# A minibinder against a streptococcal acetyltransferase

The target is a GNAT-family acetyltransferase from Streptococcus. The site considered here is a group of its beta strands, together with the loops and helices around them.

Target sequence: MTRNSIRNWVASYTNPNYYKWAICLKEDPEHVIGDISIVEMNESDSSCEIGYILGKNYWGRGMMTEALKAVLDFCFTQVGFQKARARYASLNPASGRVMEKAGMSYLKTITNGVERKDYVADLIYYQISREDR

The binder has 74 residues, arranged as a short N-terminal strand followed by three helices.

Starting binder sequence: MKINLKFQPEPLRKLDNKPKDTLEDREAYIKALEEFLKDHNGKEAELSESEIKLLKAYIKFLKKEVEEYKKENQ

The predicted pose of the binder on its target:
Amino acid sequence: MTRNSIRNWVASYTNPNYYKWAICLKEDPEHVIGDISIVEMNESDSSCEIGYILGKNYWGRGMMTEALKAVLDFCFTQVGFQKARARYASLNPASGRVMEKAGMSYLKTITNGVERKDYVADLIYYQISREDR
Amino acid sequence: MKINLKFQPEPLRKLDNKPKDTLEDREAYIKALEEFLKDHNGKEAELSESEIKLLKAYIKFLKKEVEEYKKENQ
């Protein structure tokens, strides 16, 4: 296996649109309740950023933690990222508990990281390194 | 386990690398997904029947989230 073959393999896995999942109920596989995806990659430090959403009716049941743990495992064992980040808007603090339960630690806050016509919020980032697993 | 994670169709990569932080972002994404499904319900970039089914269910989920957001923020 040459160095060029390894770079081609990594480039194939750095496409954030390729790593997208629908979150479905186990009992009803066609019932979508959310999504989780890799929304950003940084090749220089082999890191990725994970974004997700879960329908409000499914909050508080451990479902998002289950999904996040599965994607983190995929990121570290199948793709080979060294670090994974996730973020949430400050108006949605329950997401921080999900990230903590998945083994992630607080990284940083970007004040007014989301500024839209009708919405302004801080972005809170959490991170986990492969070694921390 | 309470959930399954299902890969979405690989050809979505050109549509989906933008944050969906606002109502407008999500509405634009829904429109783009509907156009993607229309264009790829054809020949060379055919989606499988199961992929089409999943994408339709995903669009339905997104539309429901937008409608619930609008109701809560009237």

Every structure and every effect on binding described here is a computer prediction, with nothing measured. Each mutant is made from the best design so far, called the parent, and compared with it. Mutations are always in the binder, and target residues are labelled as such.

## The binder's helices and connecting loops

The first mutation, F to V at position 61, is predicted to be strongly deleterious. In the parent, this helix 3 ring lies against target V32, I33, G34, I53 and G55, where the glycines leave room for a broad side chain. The mutant cannot be placed reliably on the target. Valine is probably too short to cover the patch, and its beta branching suits a helix poorly.

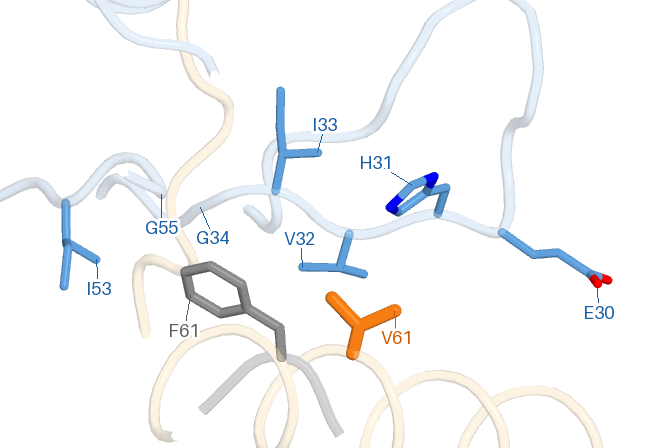
F to V at position 61, overlaid on the parent's pose, with the old side chain gray, the new one orange and target residues, including V32, I33 and I53, blue. Throughout, dashed lines are the polar contacts of just the one model drawn; the discussion ignores those that don't recur across predictions.

With E to M at position 24, the modelled interface deteriorates sharply. E24, in helix 2, sits near target D118, so removing its negative charge might have relieved a repulsion. Yet no dependable binding arrangement emerges, and the contacts do not explain why.

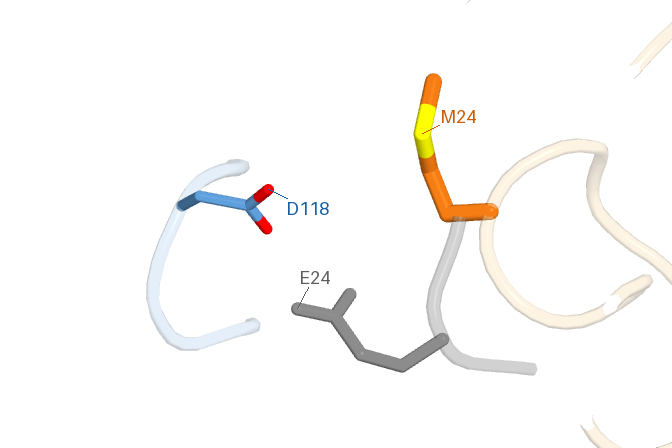
E to M at position 24, overlaid on the parent's pose near target D118.

E to K at position 44 is predicted to be about neutral. Neither side chain keeps a contact with the target from this loop, which may be why the charge reversal is tolerated. A few contacts change elsewhere, including a new salt bridge from binder E24 to target R116, but the mutation is not kept.

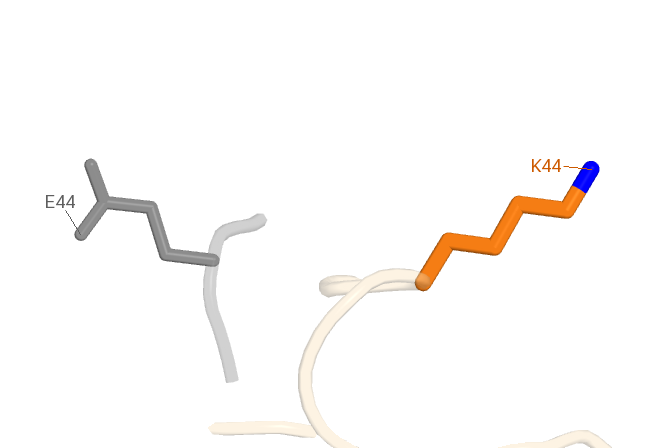
E to K at position 44, with no target residue close enough to draw.

Changing D to P at position 21 leaves the modelled interface about as good as before. The loop aspartate forms a salt bridge with target R87 and touches target V114. Proline does neither, and the binder sits differently, so these contacts appear dispensable. The parent stays.

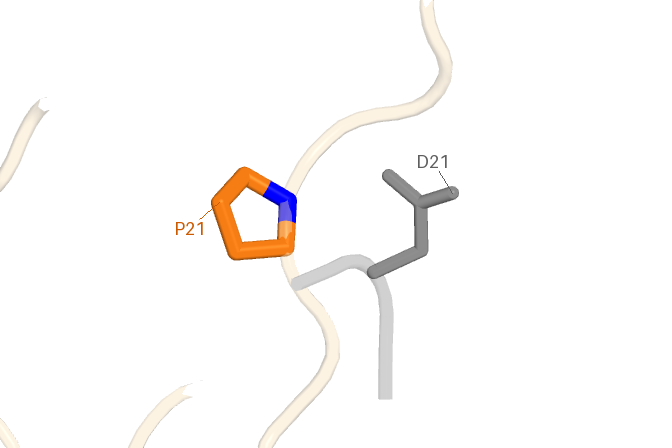
D to P at position 21, with no target residue within drawing range.

F to L at position 61 is predicted to be deleterious. The ring's packing around target V32 and I53 again gives way to an uncertain placement, although the penalty is smaller than with valine. Leucine's extra reach may help, but hydrophobicity alone seems unable to replace a flat aromatic surface.

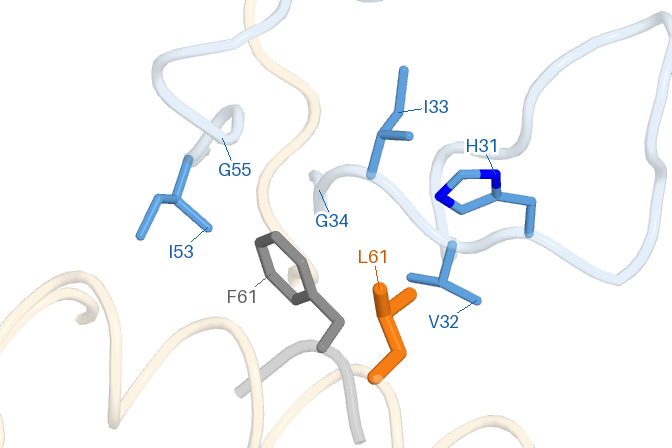
F to L at position 61, overlaid on the parent's pose beside target V32, I33, G34, I53 and G55.

For R to I at position 26, the predicted effect is roughly neutral. Both side chains reach target I53 from helix 2, suggesting that this contact needs only a hydrocarbon surface. Binder E65 gains contacts with target G55 and K56, while binder L5 loses target A67. The starting design remains the parent.

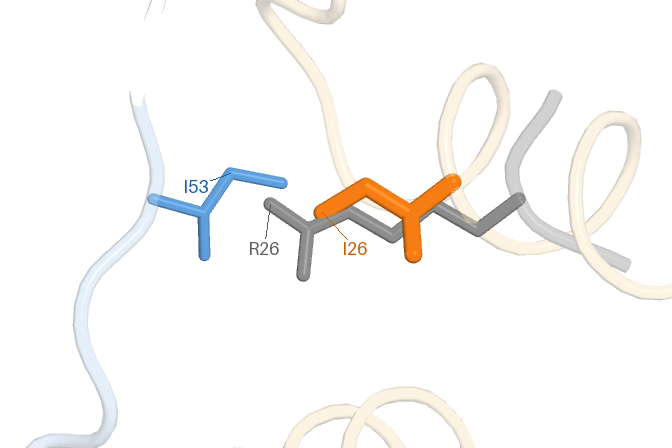
R to I at position 26, next to target I53.

## The strand and its neighbouring helices

When K to F at position 6 is combined with F to M at position 61, the modelled interface deteriorates greatly. In the parent's strand, K6 pairs its backbone with target A22, lies against target C24 and P29, and hydrogen-bonds to that proline's backbone. The mutant has no trustworthy placement. Losing the ring at position 61 is a plausible cause, but the two effects cannot be separated.

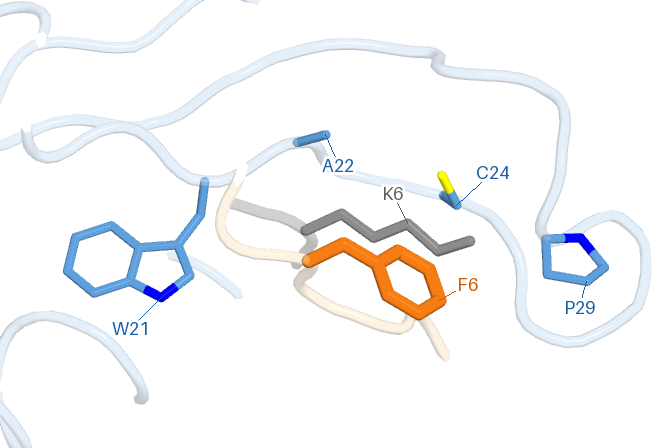
K to F at position 6, with target W21, A22, C24 and P29.

R to T at position 13 is predicted to be strongly deleterious. R13, in helix 1, rests against target N17 and shares a backbone hydrogen bond with it, whereas the mutant finds no convincing fit. Short, beta-branched threonine may fail to reach this target loop, or may unsettle the helix.

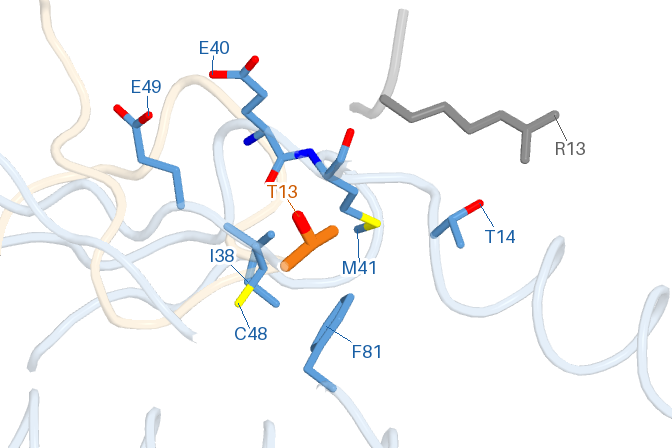
R to T at position 13, overlaid on the parent's pose, with target residues including T14, I38, E40 and M41.

Pairing I to L at position 3 with K to D at position 6 makes the modelled interface deteriorate. Leucine retains isoleucine's contacts with target I23, M63, E66 and A67. Aspartate keeps the backbone pairing with target A22 but loses target C24 and P29. The binder also shifts, and its K2 lets go of target R61 and M63. The lost packing suggests that aspartate is too short, though neither mutation is tested alone.

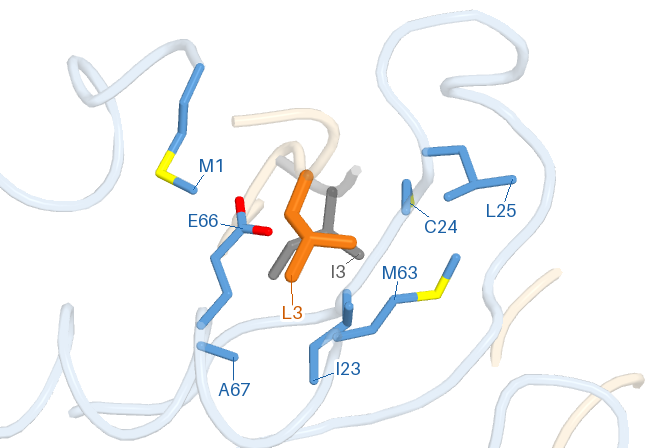
I to L at position 3, among target I23, M63, E66 and A67.

The mutant carrying L to K at position 12 and F to V at position 61 is predicted to be strongly deleterious. L12, in helix 1, only grazes target K20, and the mutant's own contacts are too uncertain to read. Valine at position 61 already carries a large penalty alone, so all we learn about the lysine is that it offers no rescue.

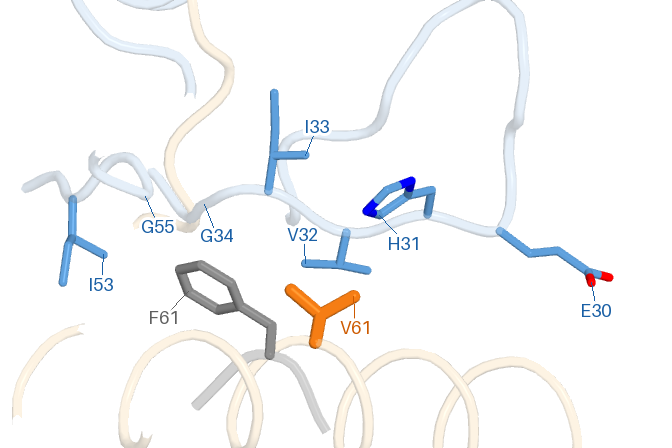
F to V at position 61 in the double mutant, overlaid on the parent's pose near target V32, I33 and I53.

Q to M at position 8 is predicted to be beneficial. Just past the strand, glutamine pairs its backbone with target K20 and lies against target K20 and W21. Methionine preserves all of this and also reaches target A22, while binder I3 gains a backbone hydrogen bond to target E66. A flexible, nonpolar side chain probably suits the tryptophan and alanine better than a polar amide does. This mutant becomes the parent.

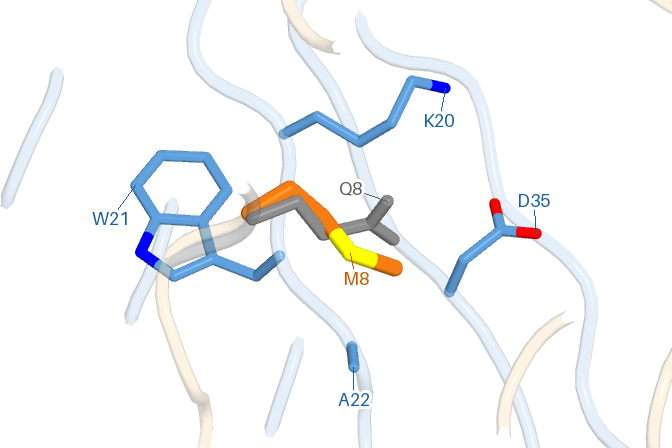
Q to M at position 8, with target K20, W21, A22 and D35.

## Around the rim of the interface

Together, R to K at position 13 and E to Q at position 65 are predicted to be about neutral. In the current parent, R13 leans on target Y18 and Y19, and lysine keeps only the former. Position 65, in helix 3, merely brushes the area around target G55 with either side chain. Neither mutation is carried forward.

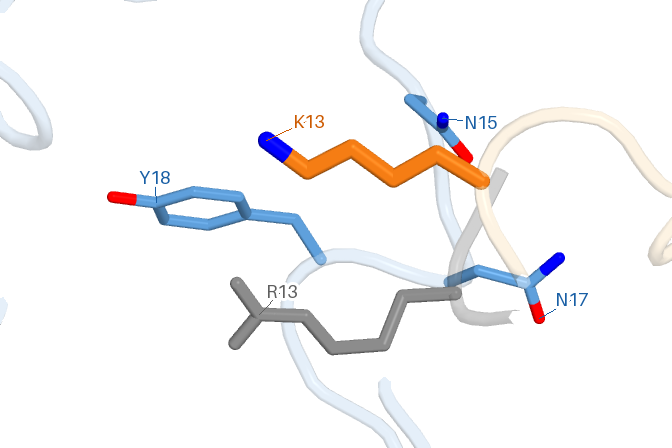
R to K at position 13, near target N15, N17 and Y18.

With N to S at position 4, the modelled interface holds roughly steady. Serine gives up asparagine's packing against target K26 but maintains the backbone hydrogen bonding to target C24. The main chain seems to do the important work at this strand position. The parent is unchanged.

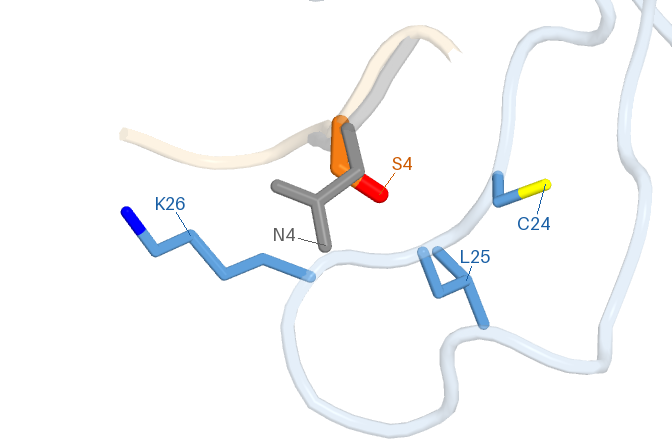
N to S at position 4, alongside target C24, L25 and K26.

On its own, E to Q at position 65 is predicted to be essentially neutral. Both residues only skim target G55 and K56, so the glutamate's charge apparently earns little from the nearby lysine. The parent keeps E65.

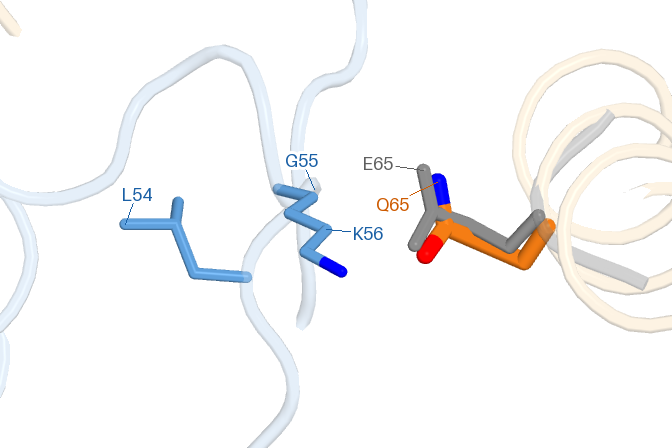
E to Q at position 65, near target L54, G55 and K56.

When N to S at position 4 comes with K to E at position 14, the modelled interface improves. S4 again pairs with target C24. In helix 1, K14 has only a glancing contact with target T14, and E14 has no lasting one. The gains lie elsewhere: binder D16 hydrogen-bonds to target Y18 and forms a salt bridge with target K20, and binder Y58 hydrogen-bonds to the same lysine, although binder R13 loses target Y19.

Since the serine alone is about neutral, the benefit appears to need E14, by itself or in combination. The charge reversal may adjust how helix 1 sits, but no direct contact accounts for it. This double mutant becomes the parent.

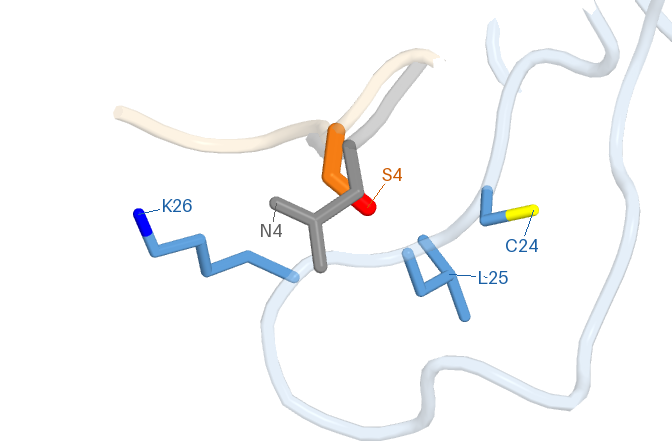
N to S at position 4 in the double mutant, with target C24, L25 and K26.

R to K at position 13 plus D to Q at position 25 is predicted to be about neutral. Lysine takes over arginine's contact with target Y18. D25, in helix 2, forms a salt bridge with target R116 in the starting design but has no stable partner in this parent, and glutamine finds none. Binder D21 now pairs with target R116, without a net gain, so the parent stays.

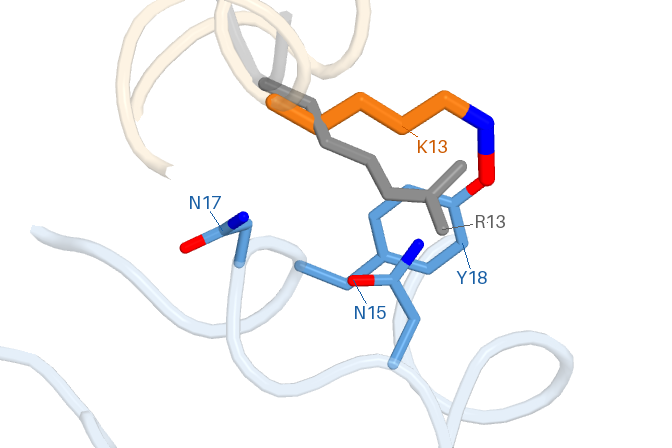
R to K at position 13, beside target N15, N17 and Y18.

Made alone, R to K at position 13 leaves the modelled interface much the same and is not adopted. Either residue rests on target Y18. Set beside the threonine result, obtained on an earlier parent, this suggests that a long, positively charged side chain matters more than arginine's particular head group.

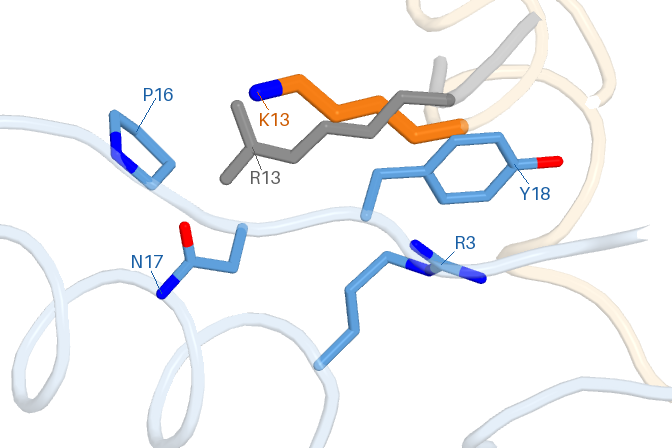
R to K at position 13, with target R3, P16, N17 and Y18.

Combining R to K at position 13 with N to E at position 41 is predicted to be roughly neutral too. The contact with target Y18 persists, and loop position 41 engages the target in neither form. Binder K6 regains a hydrogen bond to the backbone of target P29, but the parent is retained.

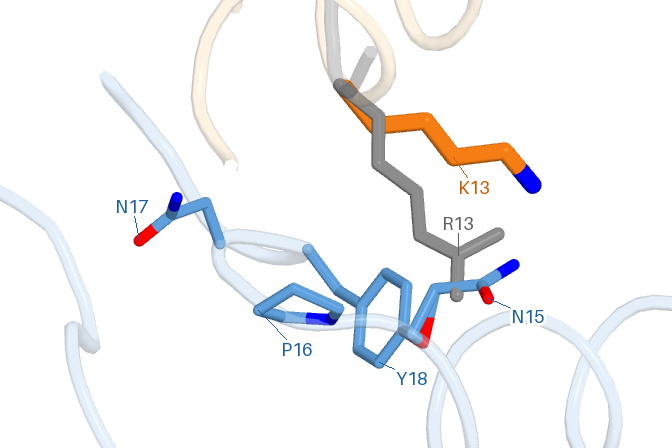
R to K at position 13, shown with target N15, P16, N17 and Y18.

## Nonpolar contacts from the strand and helix 3

With I to V at position 3 and L to N at position 54, the modelled interface deteriorates sharply. The shorter valine still touches target I23, M63 and E66 but misses target A67. In helix 3, L54 covers target A22, whereas asparagine makes no consistent contact. Binder Y29 also loses its hydrogen bond to target K20. Reduced nonpolar packing is a reasonable explanation, though neither mutation can be singled out, and both are dropped.

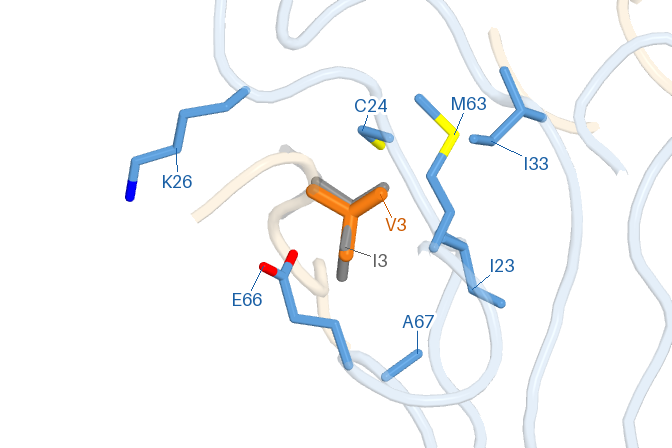
I to V at position 3, among target residues including I23, M63, E66 and A67.

## The interface as a whole

The best design carries N to S at position 4, Q to M at position 8 and K to E at position 14. Its interface is modelled with confidence and is predicted to be far better than the starting one.

Final binder sequence: MKISLKFMPEPLRELDNKPKDTLEDREAYIKALEEFLKDHNGKEAELSESEIKLLKAYIKFLKKEVEEYKKENQ

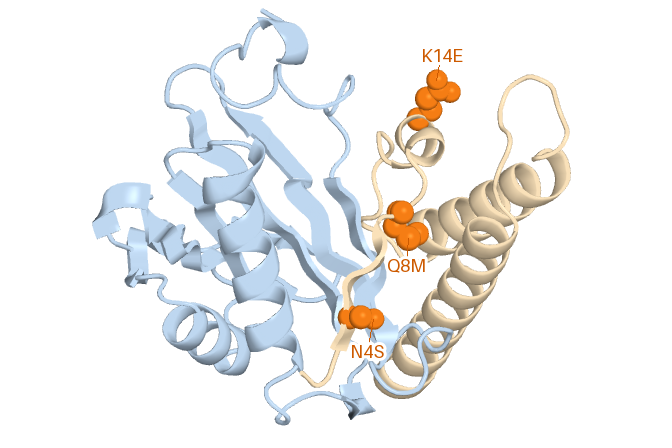
The final complex, with the target pale blue, the binder pale orange and the side chains that differ from the start as orange spheres.

The predictions favor a binder whose N-terminal segment pairs with the target's exposed strand, with the backbones of positions 2, 4, 6 and 8 bonding to target K26, C24, A22 and K20. Between them, hydrophobic I3, L5 and F7 cover a surface that includes target W21, I23, M63 and F74. Position 4 can be small, position 8 does better with methionine than glutamine, and position 6 is most safely left as a long lysine lying across target C24 and P29.

From the helices, they favor an aromatic ring at position 61 over target V32, I33, G34 and I53, probably a nonpolar residue at position 54 against target A22, and a long basic residue at position 13 beside target Y18. In the best design, binder D16, Y29 and Y58 give target K20 polar partners, and glutamate at position 14 is favored in the company of S4.

The changes to avoid are aliphatic replacements for F61, threonine at position 13 and, for unexplained reasons, methionine at position 24. Shortening K6, altering I3 or making L54 polar also looks risky, although that evidence comes from double mutants. The substitutions tried at positions 21, 25, 26, 41, 44 and 65 make little predicted difference.